The target was the hydrogenase maturation factor HypA from Thermoproteaceae.

Target sequence: MHEWSLALSIVQTLDRWARERDVQIKRVVVSVPSVSQLDLSIMREAFDMLKQDSRLSNAVLDLKVRSPKYRCRSCGYEFGQEEVDEQIKRLAGEYGEEYPLHLMPELLPTFVRCPRCGSHDIEAELSVKIDEVETI

Starting minibinder sequence: GIERLNIEVGSSGFSPAAKNFERVAVEFARGRLPLSALLAALEAVEDPKEKRYLKKVKPQIEKAMAQ

This is the structural model for those sequences.
Amino acid sequence: MHEWSLALSIVQTLDRWARERDVQIKRVVVSVPSVSQLDLSIMREAFDMLKQDSRLSNAVLDLKVRSPKYRCRSCGYEFGQEEVDEQIKRLAGEYGEEYPLHLMPELLPTFVRCPRCGSHDIEAELSVKIDEVETI
Amino acid sequence: GIERLNIEVGSSGFSPAAKNFERVAVEFARGRLPLSALLAALEAVEDPKEKRYLKKVKPQIEKAMAQ
């Protein structure tokens, strides 16, 4: 499952980070893009199981939902998720409800146009990220 | 102490082949790769569930490029 793979990556990355610095981690802040279809309760369960016997064994996972910002690389125009959602709704009506963008959000720039210049050269931060940790 | 890290851990959990298709699809849409590269990347995806999803995405990419 995607959630367990991400939780494992988080635990392994931060355990290695903490061991290099000889610290314990008591809180982890992870941001998840709003366009993902991740079940956050499953991610929390996976984290709680996988953190055992690591430098995160007493850590709490603070999951935040992040609304991506989009930027046109051609003209520099910045726009929010509301515009993208409107464009996706039009595409979903054309291609049906099985439109797969929520499963592969990295393909969003392919289907979204800059509202100002029409370019498909759109960048956004659509990955799951470890934003910060609190150590002991 | 509080440490800001900004470490990317992943986007979806898809197989490496599906992630490669994703990268190829973006470059194809930007006009940097030919359609044959997109088709080859799709054929490299072995997971039937992933391939089924990606087959639905290909026509939409082609249509977007025709605009």

Every structure and outcome below reflects a prediction model's view of the interface, not a laboratory measurement.

### Step 1: Position 5

The first binder mutation was L to M at position 5, and neither this variant nor the starting design was clearly the better predicted binder. Methionine kept leucine's packing against target W17 and V133 and its backbone hydrogen bond to D131. Added packing against target I130 and D131 brought no evident benefit, so the starting design remained the template, the best design so far.

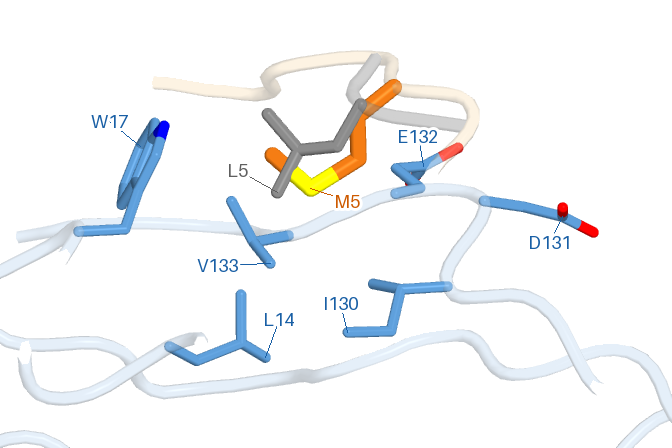
L to M at position 5, with the old side chain in gray, the new one in orange and target residues, including W17, I130 and V133, in blue. In every panel, a dashed line is a polar contact in that particular model; a bond that most other predictions lack is treated as absent in the text.

### Step 2: Positions 28 and 39

All told, F to Y at position 28 with L to R at position 39 strengthened predicted binding, and the variant became the template. Neither position touched the target consistently before or after, suggesting an indirect effect. Binder Y53 gained packing against target E98 and a hydrogen bond to the P100 backbone, while binder G10 lost its backbone bond to target V128.

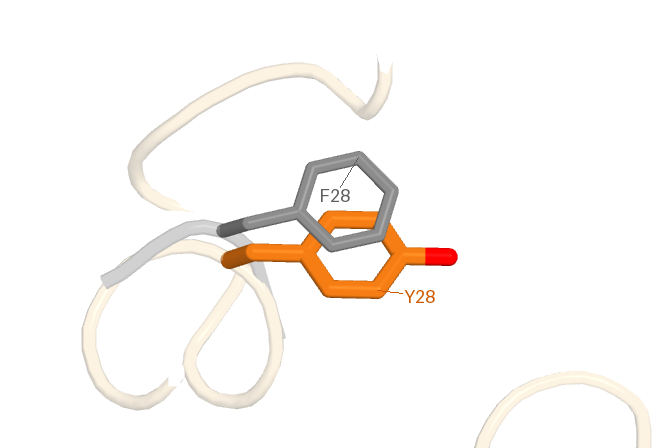
F to Y at position 28, with no target residue near enough to draw.

### Step 3: Positions 3 and 25

With E to R at position 3 and A to V at position 25, predicted binding deteriorated relative to the template. Binder E3 had rested against target W17 and V133, and binder A25 had grazed target L107 and T110. The variant could not be placed reliably, so the effects of charge reversal and added bulk remained unresolved.

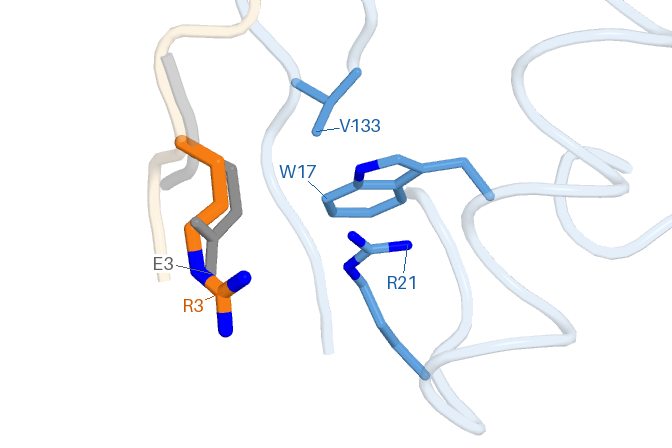
E to R at position 3, with target W17, R21 and V133.

### Step 4: Position 65

Between the variant carrying M to L at position 65 and the template, the better predicted binder was the template. Methionine had reached target H120, whereas the shorter, branched leucine found no lasting partner. Binder Y53, V57 and I61 also lost contacts, suggesting a disturbance along the third helix.

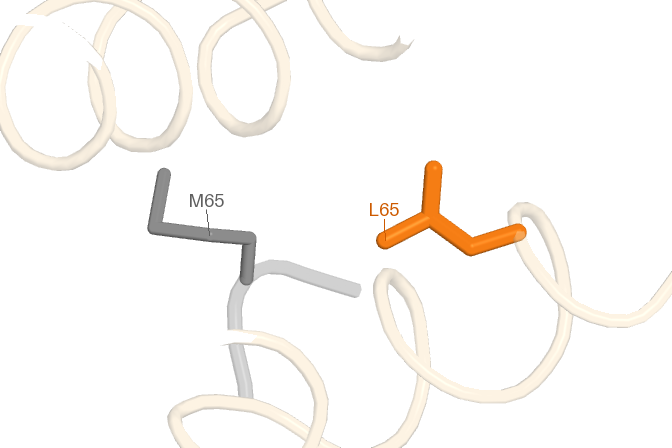
M to L at position 65, with the old binder overlaid on the new pose and no target residue within drawing range.

### Step 5: Position 61

Overall, the variant with I to N at position 61 was predicted to bind more weakly. Isoleucine had packed against target T110 and F111; asparagine held neither contact, and the binder shifted on the target. A polar amide was probably a poor substitute for a hydrocarbon beside the aromatic ring.

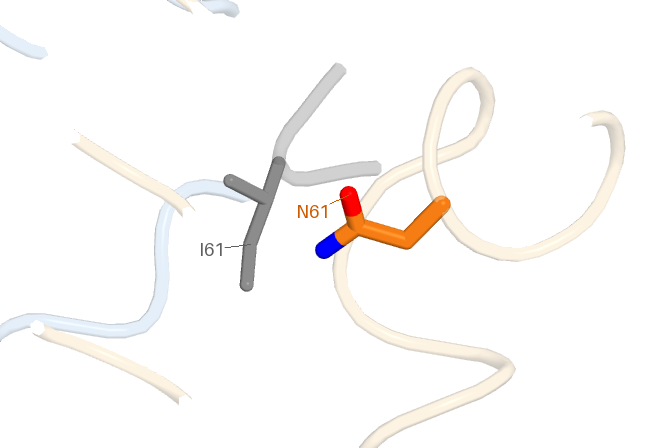
I to N at position 61, with the old binder overlaid on the new pose and no target residue close enough to show.

### Step 6: Positions 22 and 65

After E to W at position 22 and M to N at position 65, modelled binding fell below that of the template. Tryptophan met the same target residues as glutamate (M104, E106 and L107), while asparagine replaced packing against target H120 with a hydrogen bond. Binder Y53 lost contact with target E98, but neither mutation could be singled out.

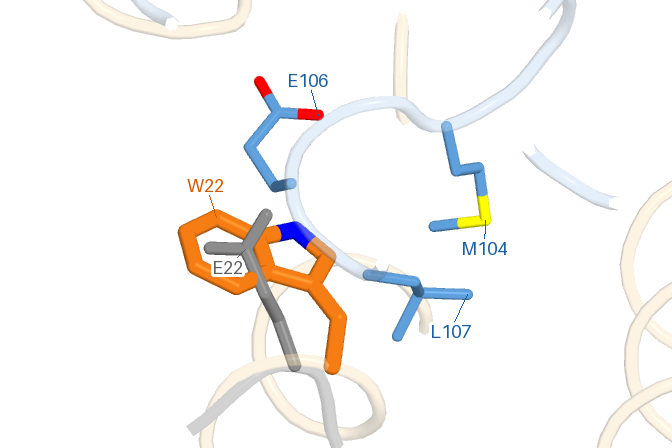
E to W at position 22, with target M104, E106 and L107.

### Step 7: Position 22

Of the template and the variant with E to F at position 22, the template was expected to bind better. Phenylalanine retained target M104 and L107 but not E106, and binder Y53, V57 and Q60 each lost a contact. Although a ring might seem suited to these nonpolar neighbours, its bulk may have unsettled the third helix.

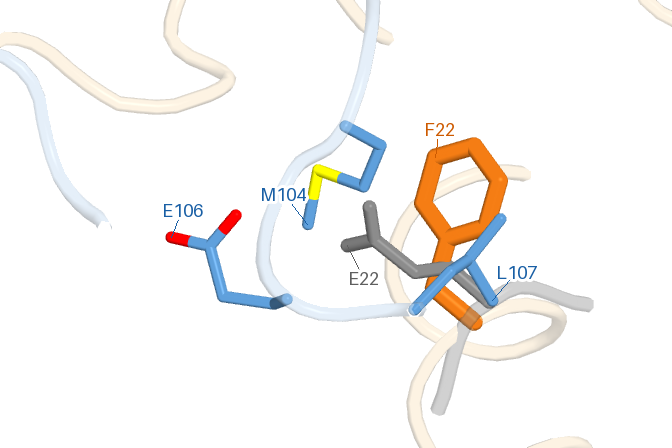
E to F at position 22, with target M104, E106 and L107.

### Step 8: Positions 8, 60 and 65

Taken together, E to S at position 8, Q to I at position 60 and M to R at position 65 weakened predicted binding. Serine removed a negative charge near target E125 and hydrogen-bonded to S127, and isoleucine added contact with target L91. Arginine, however, only brushed target H120, and binder V57 left target P100. These losses may have outweighed the gains.

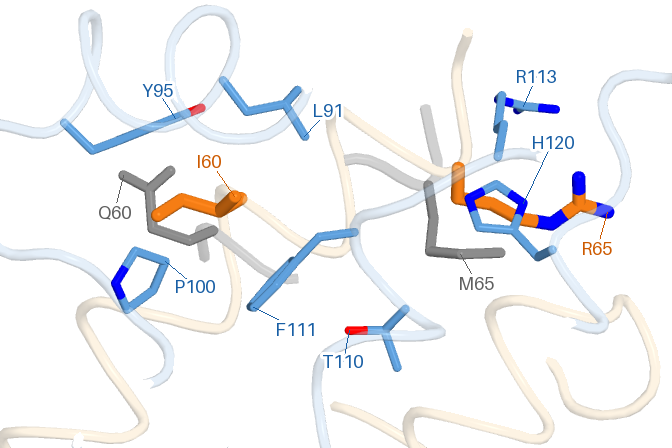
Q to I at position 60 and M to R at position 65, with target residues including L91, Y95, F111 and H120.

### Step 9: Position 54

With L to E at position 54, predicted binding declined relative to the template. Leucine had lain against target M104, and the variant had no dependable placement. Burying a carboxylate against methionine would cost it its hydration without supplying a countercharge, a plausible cause.

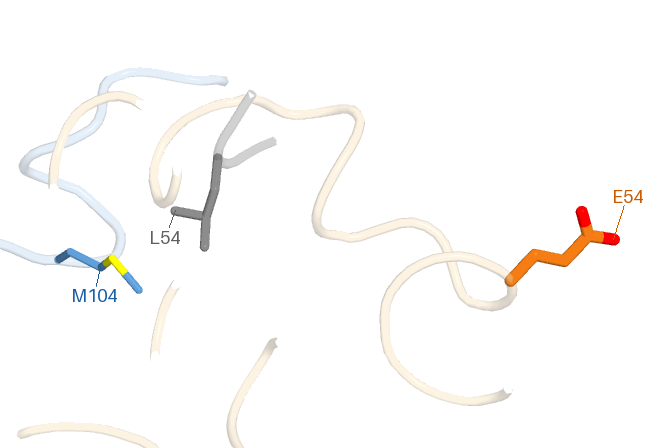
L to E at position 54 beside target M104, with the variant overlaid on the earlier pose.

### Step 10: Positions 1, 4 and 65

This step combined G to S at position 1, R to L at position 4 and M to H at position 65. Of the two designs, the variant was by far the better predicted binder, and it became the template. Serine preserved glycine's backbone bonds to target T135. Leucine packed against target E132, which arginine had scarcely reached. Histidine kept the contact with target H120 and added a hydrogen bond to the T110 backbone. Elsewhere, binder K19 formed a salt bridge with target E106, and binder Y53 reached target M104. The gain could not be assigned to any one mutation.

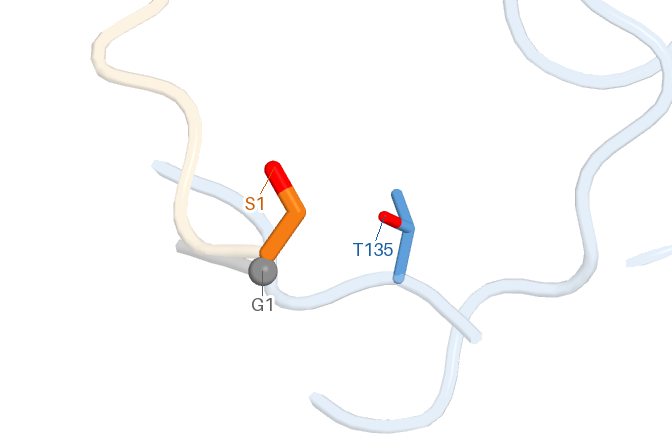
G to S at position 1, with target T135.

### Step 11: Positions 3 and 64

All told, the variant with E to Y at position 3 and A to I at position 64 was predicted to bind far more weakly. Both residues kept their contacts, with tyrosine adding target T135 and isoleucine adding target L91. However, binder A29 lost target H120, and binder R30 lost its hydrogen bond to target I122. Extra bulk may have altered how the first helix sat.

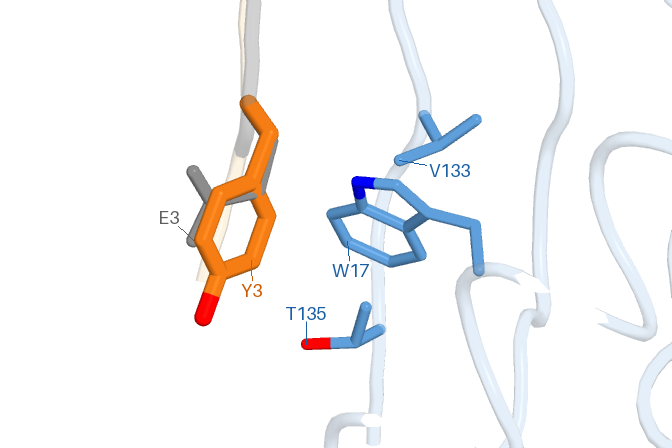
E to Y at position 3, with target W17, V133 and T135.

### Step 12: Position 60

With Q to M at position 60, predicted binding improved, and the variant became the template. Glutamine had packed against target Y95, P100 and F111 and hydrogen-bonded to the E98 backbone. Methionine gave up that bond and packed against all of these residues. Its flexible, nonpolar chain probably suited this ring-lined patch better than an amide did.

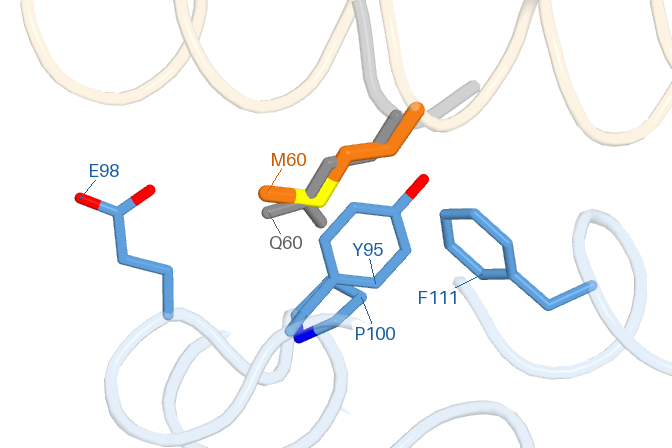
Q to M at position 60, with target Y95, E98, P100 and F111.

### Step 13: Positions 4, 12 and 60

The next variant carried L to F at position 4, S to D at position 12 and M to L at position 60; of the two designs, the template was the stronger predicted binder. Phenylalanine retained target E132. Aspartate kept serine's hydrogen bond to target S9 but lost S5 and L6, and leucine no longer reached target E98. Salt bridges to target E94 and E106 also disappeared, leaving several possible causes.

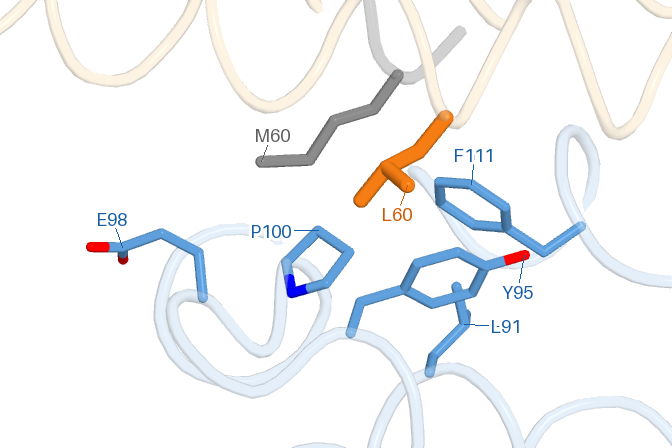
M to L at position 60, with target L91, Y95, E98, P100 and F111.

### Step 14: Position 53

Overall, Y to I at position 53 made predicted binding much weaker. Tyrosine had spanned target L103 and M104, whereas isoleucine reached only L103. Hydrophobicity alone seemed insufficient without the ring's reach and flat face.

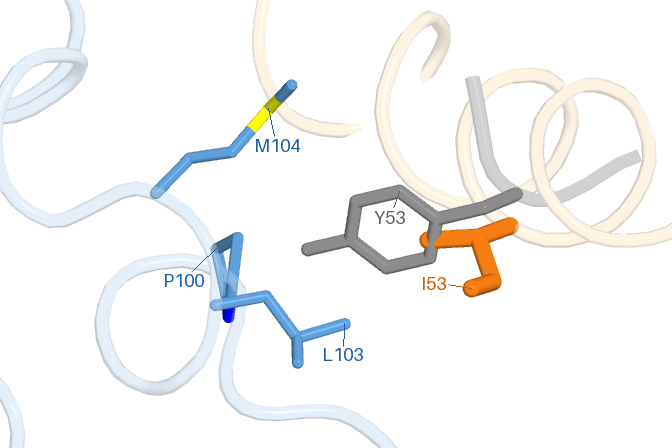
Y to I at position 53, with target P100, L103 and M104.

### Step 15: Positions 6, 12 and 63

Following N to G at position 6, S to A at position 12 and K to E at position 63, computed binding deteriorated relative to the template. Glycine kept the backbone pairing but lost packing against target K129. Alanine lacked serine's hydrogen bonds to target S5 and S9, and glutamate broke the salt bridge with target E94. Any of these losses could have contributed.

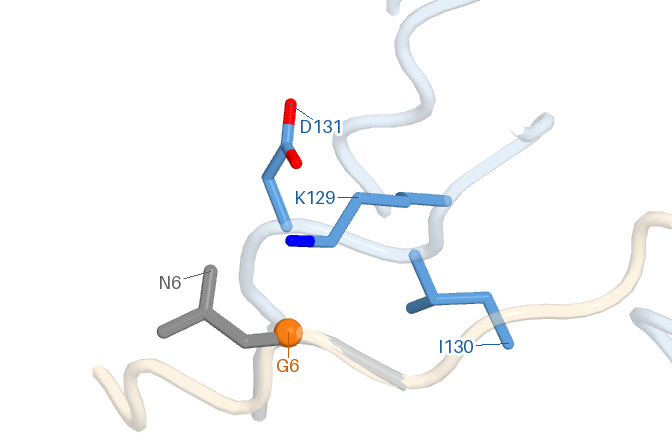
N to G at position 6, with target K129, I130 and D131.

### Step 16: Position 29

Between the variant with A to W at position 29 and the template, the template was by far the better predicted binder. Alanine had fitted against target T110 and H120, and with tryptophan no trustworthy arrangement emerged. The site probably had no room for an indole ring.

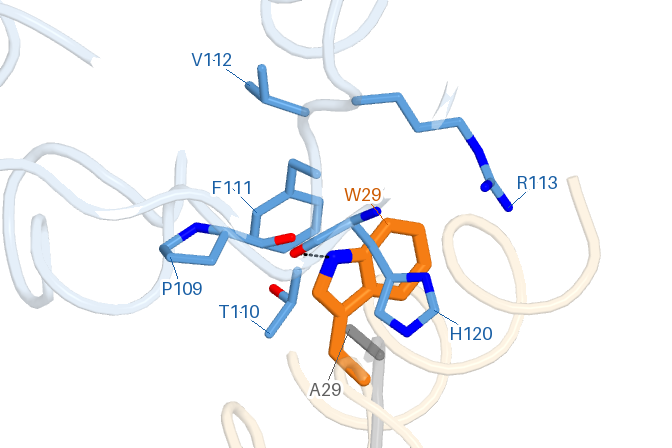
A to W at position 29, with target residues including T110, F111 and H120.

### Step 17: Position 53

In sum, the variant with Y to R at position 53 was expected to bind far more weakly. Arginine kept target L103 but lost M104, as isoleucine had, and binder K19 lost its salt bridge with target E106. Length apparently could not replace the aromatic ring either.

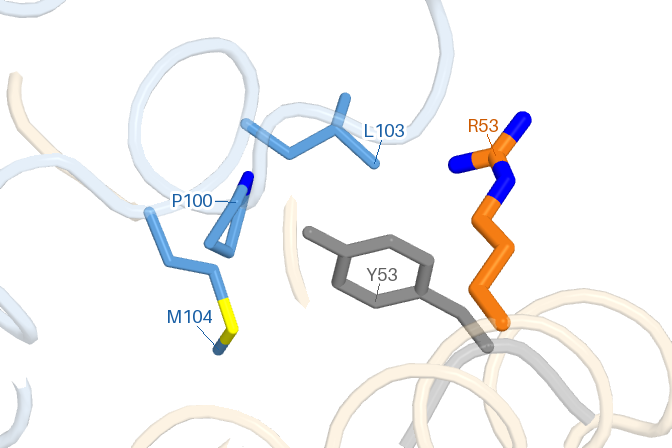
Y to R at position 53, with target P100, L103 and M104.

### Step 18: Positions 2 and 26

With I to V at position 2 and V to L at position 26, predicted binding remained about the same, and the template was retained. Valine preserved the contact with target E134, while leucine kept target P109 and added T110. These conservative mutations appeared to be tolerated together.

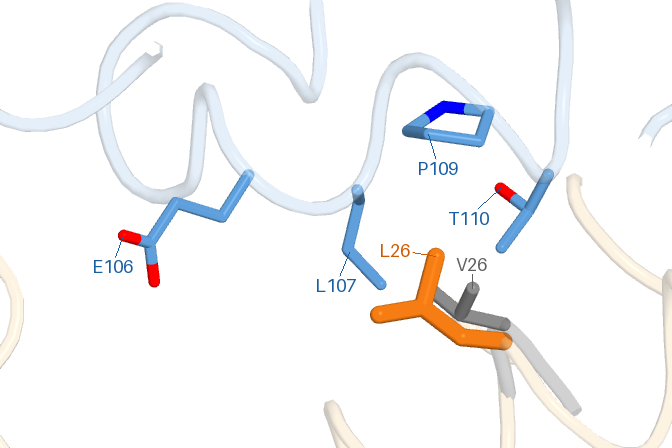
V to L at position 26, with target E106, L107, P109 and T110.

### The resulting design

The best design overall came from step 12, with far better predicted binding than the start. It carried forward binder Y28 and R39 from step 2, S1, L4 and H65 from step 10, and M60.

Final sequence: SIELLNIEVGSSGFSPAAKNFERVAVEYARGRLPLSALRAALEAVEDPKEKRYLKKVKPMIEKAHAQ

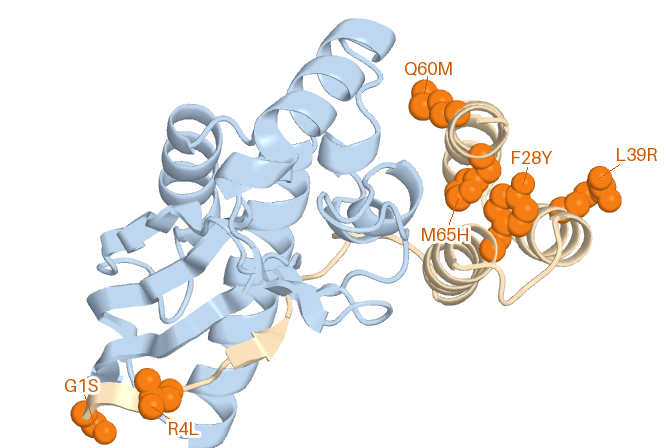
The final complex, with the target in pale blue, the binder in pale orange and side chains differing from the start as orange spheres.

The predictions favoured a binder whose first nine residues paired through their backbone with the target segment from V128 to T135, with nonpolar L5, I7 and V9 packed alongside. On the binder's helices, they favoured an aromatic residue at 53 against target L103 and M104, nonpolar residues at 54 and 61 against target M104 and F111 respectively, methionine at 60 and a small residue at 29. Combined mutations gave less direct support for serine at 12, lysine at 63 and histidine at 65, whose contacts did not persist in the final model.

The predictions disfavoured bulk at binder position 29, aromatic rings at 22, a negative charge at 54, a polar amide at 61 and loss of the ring at 53.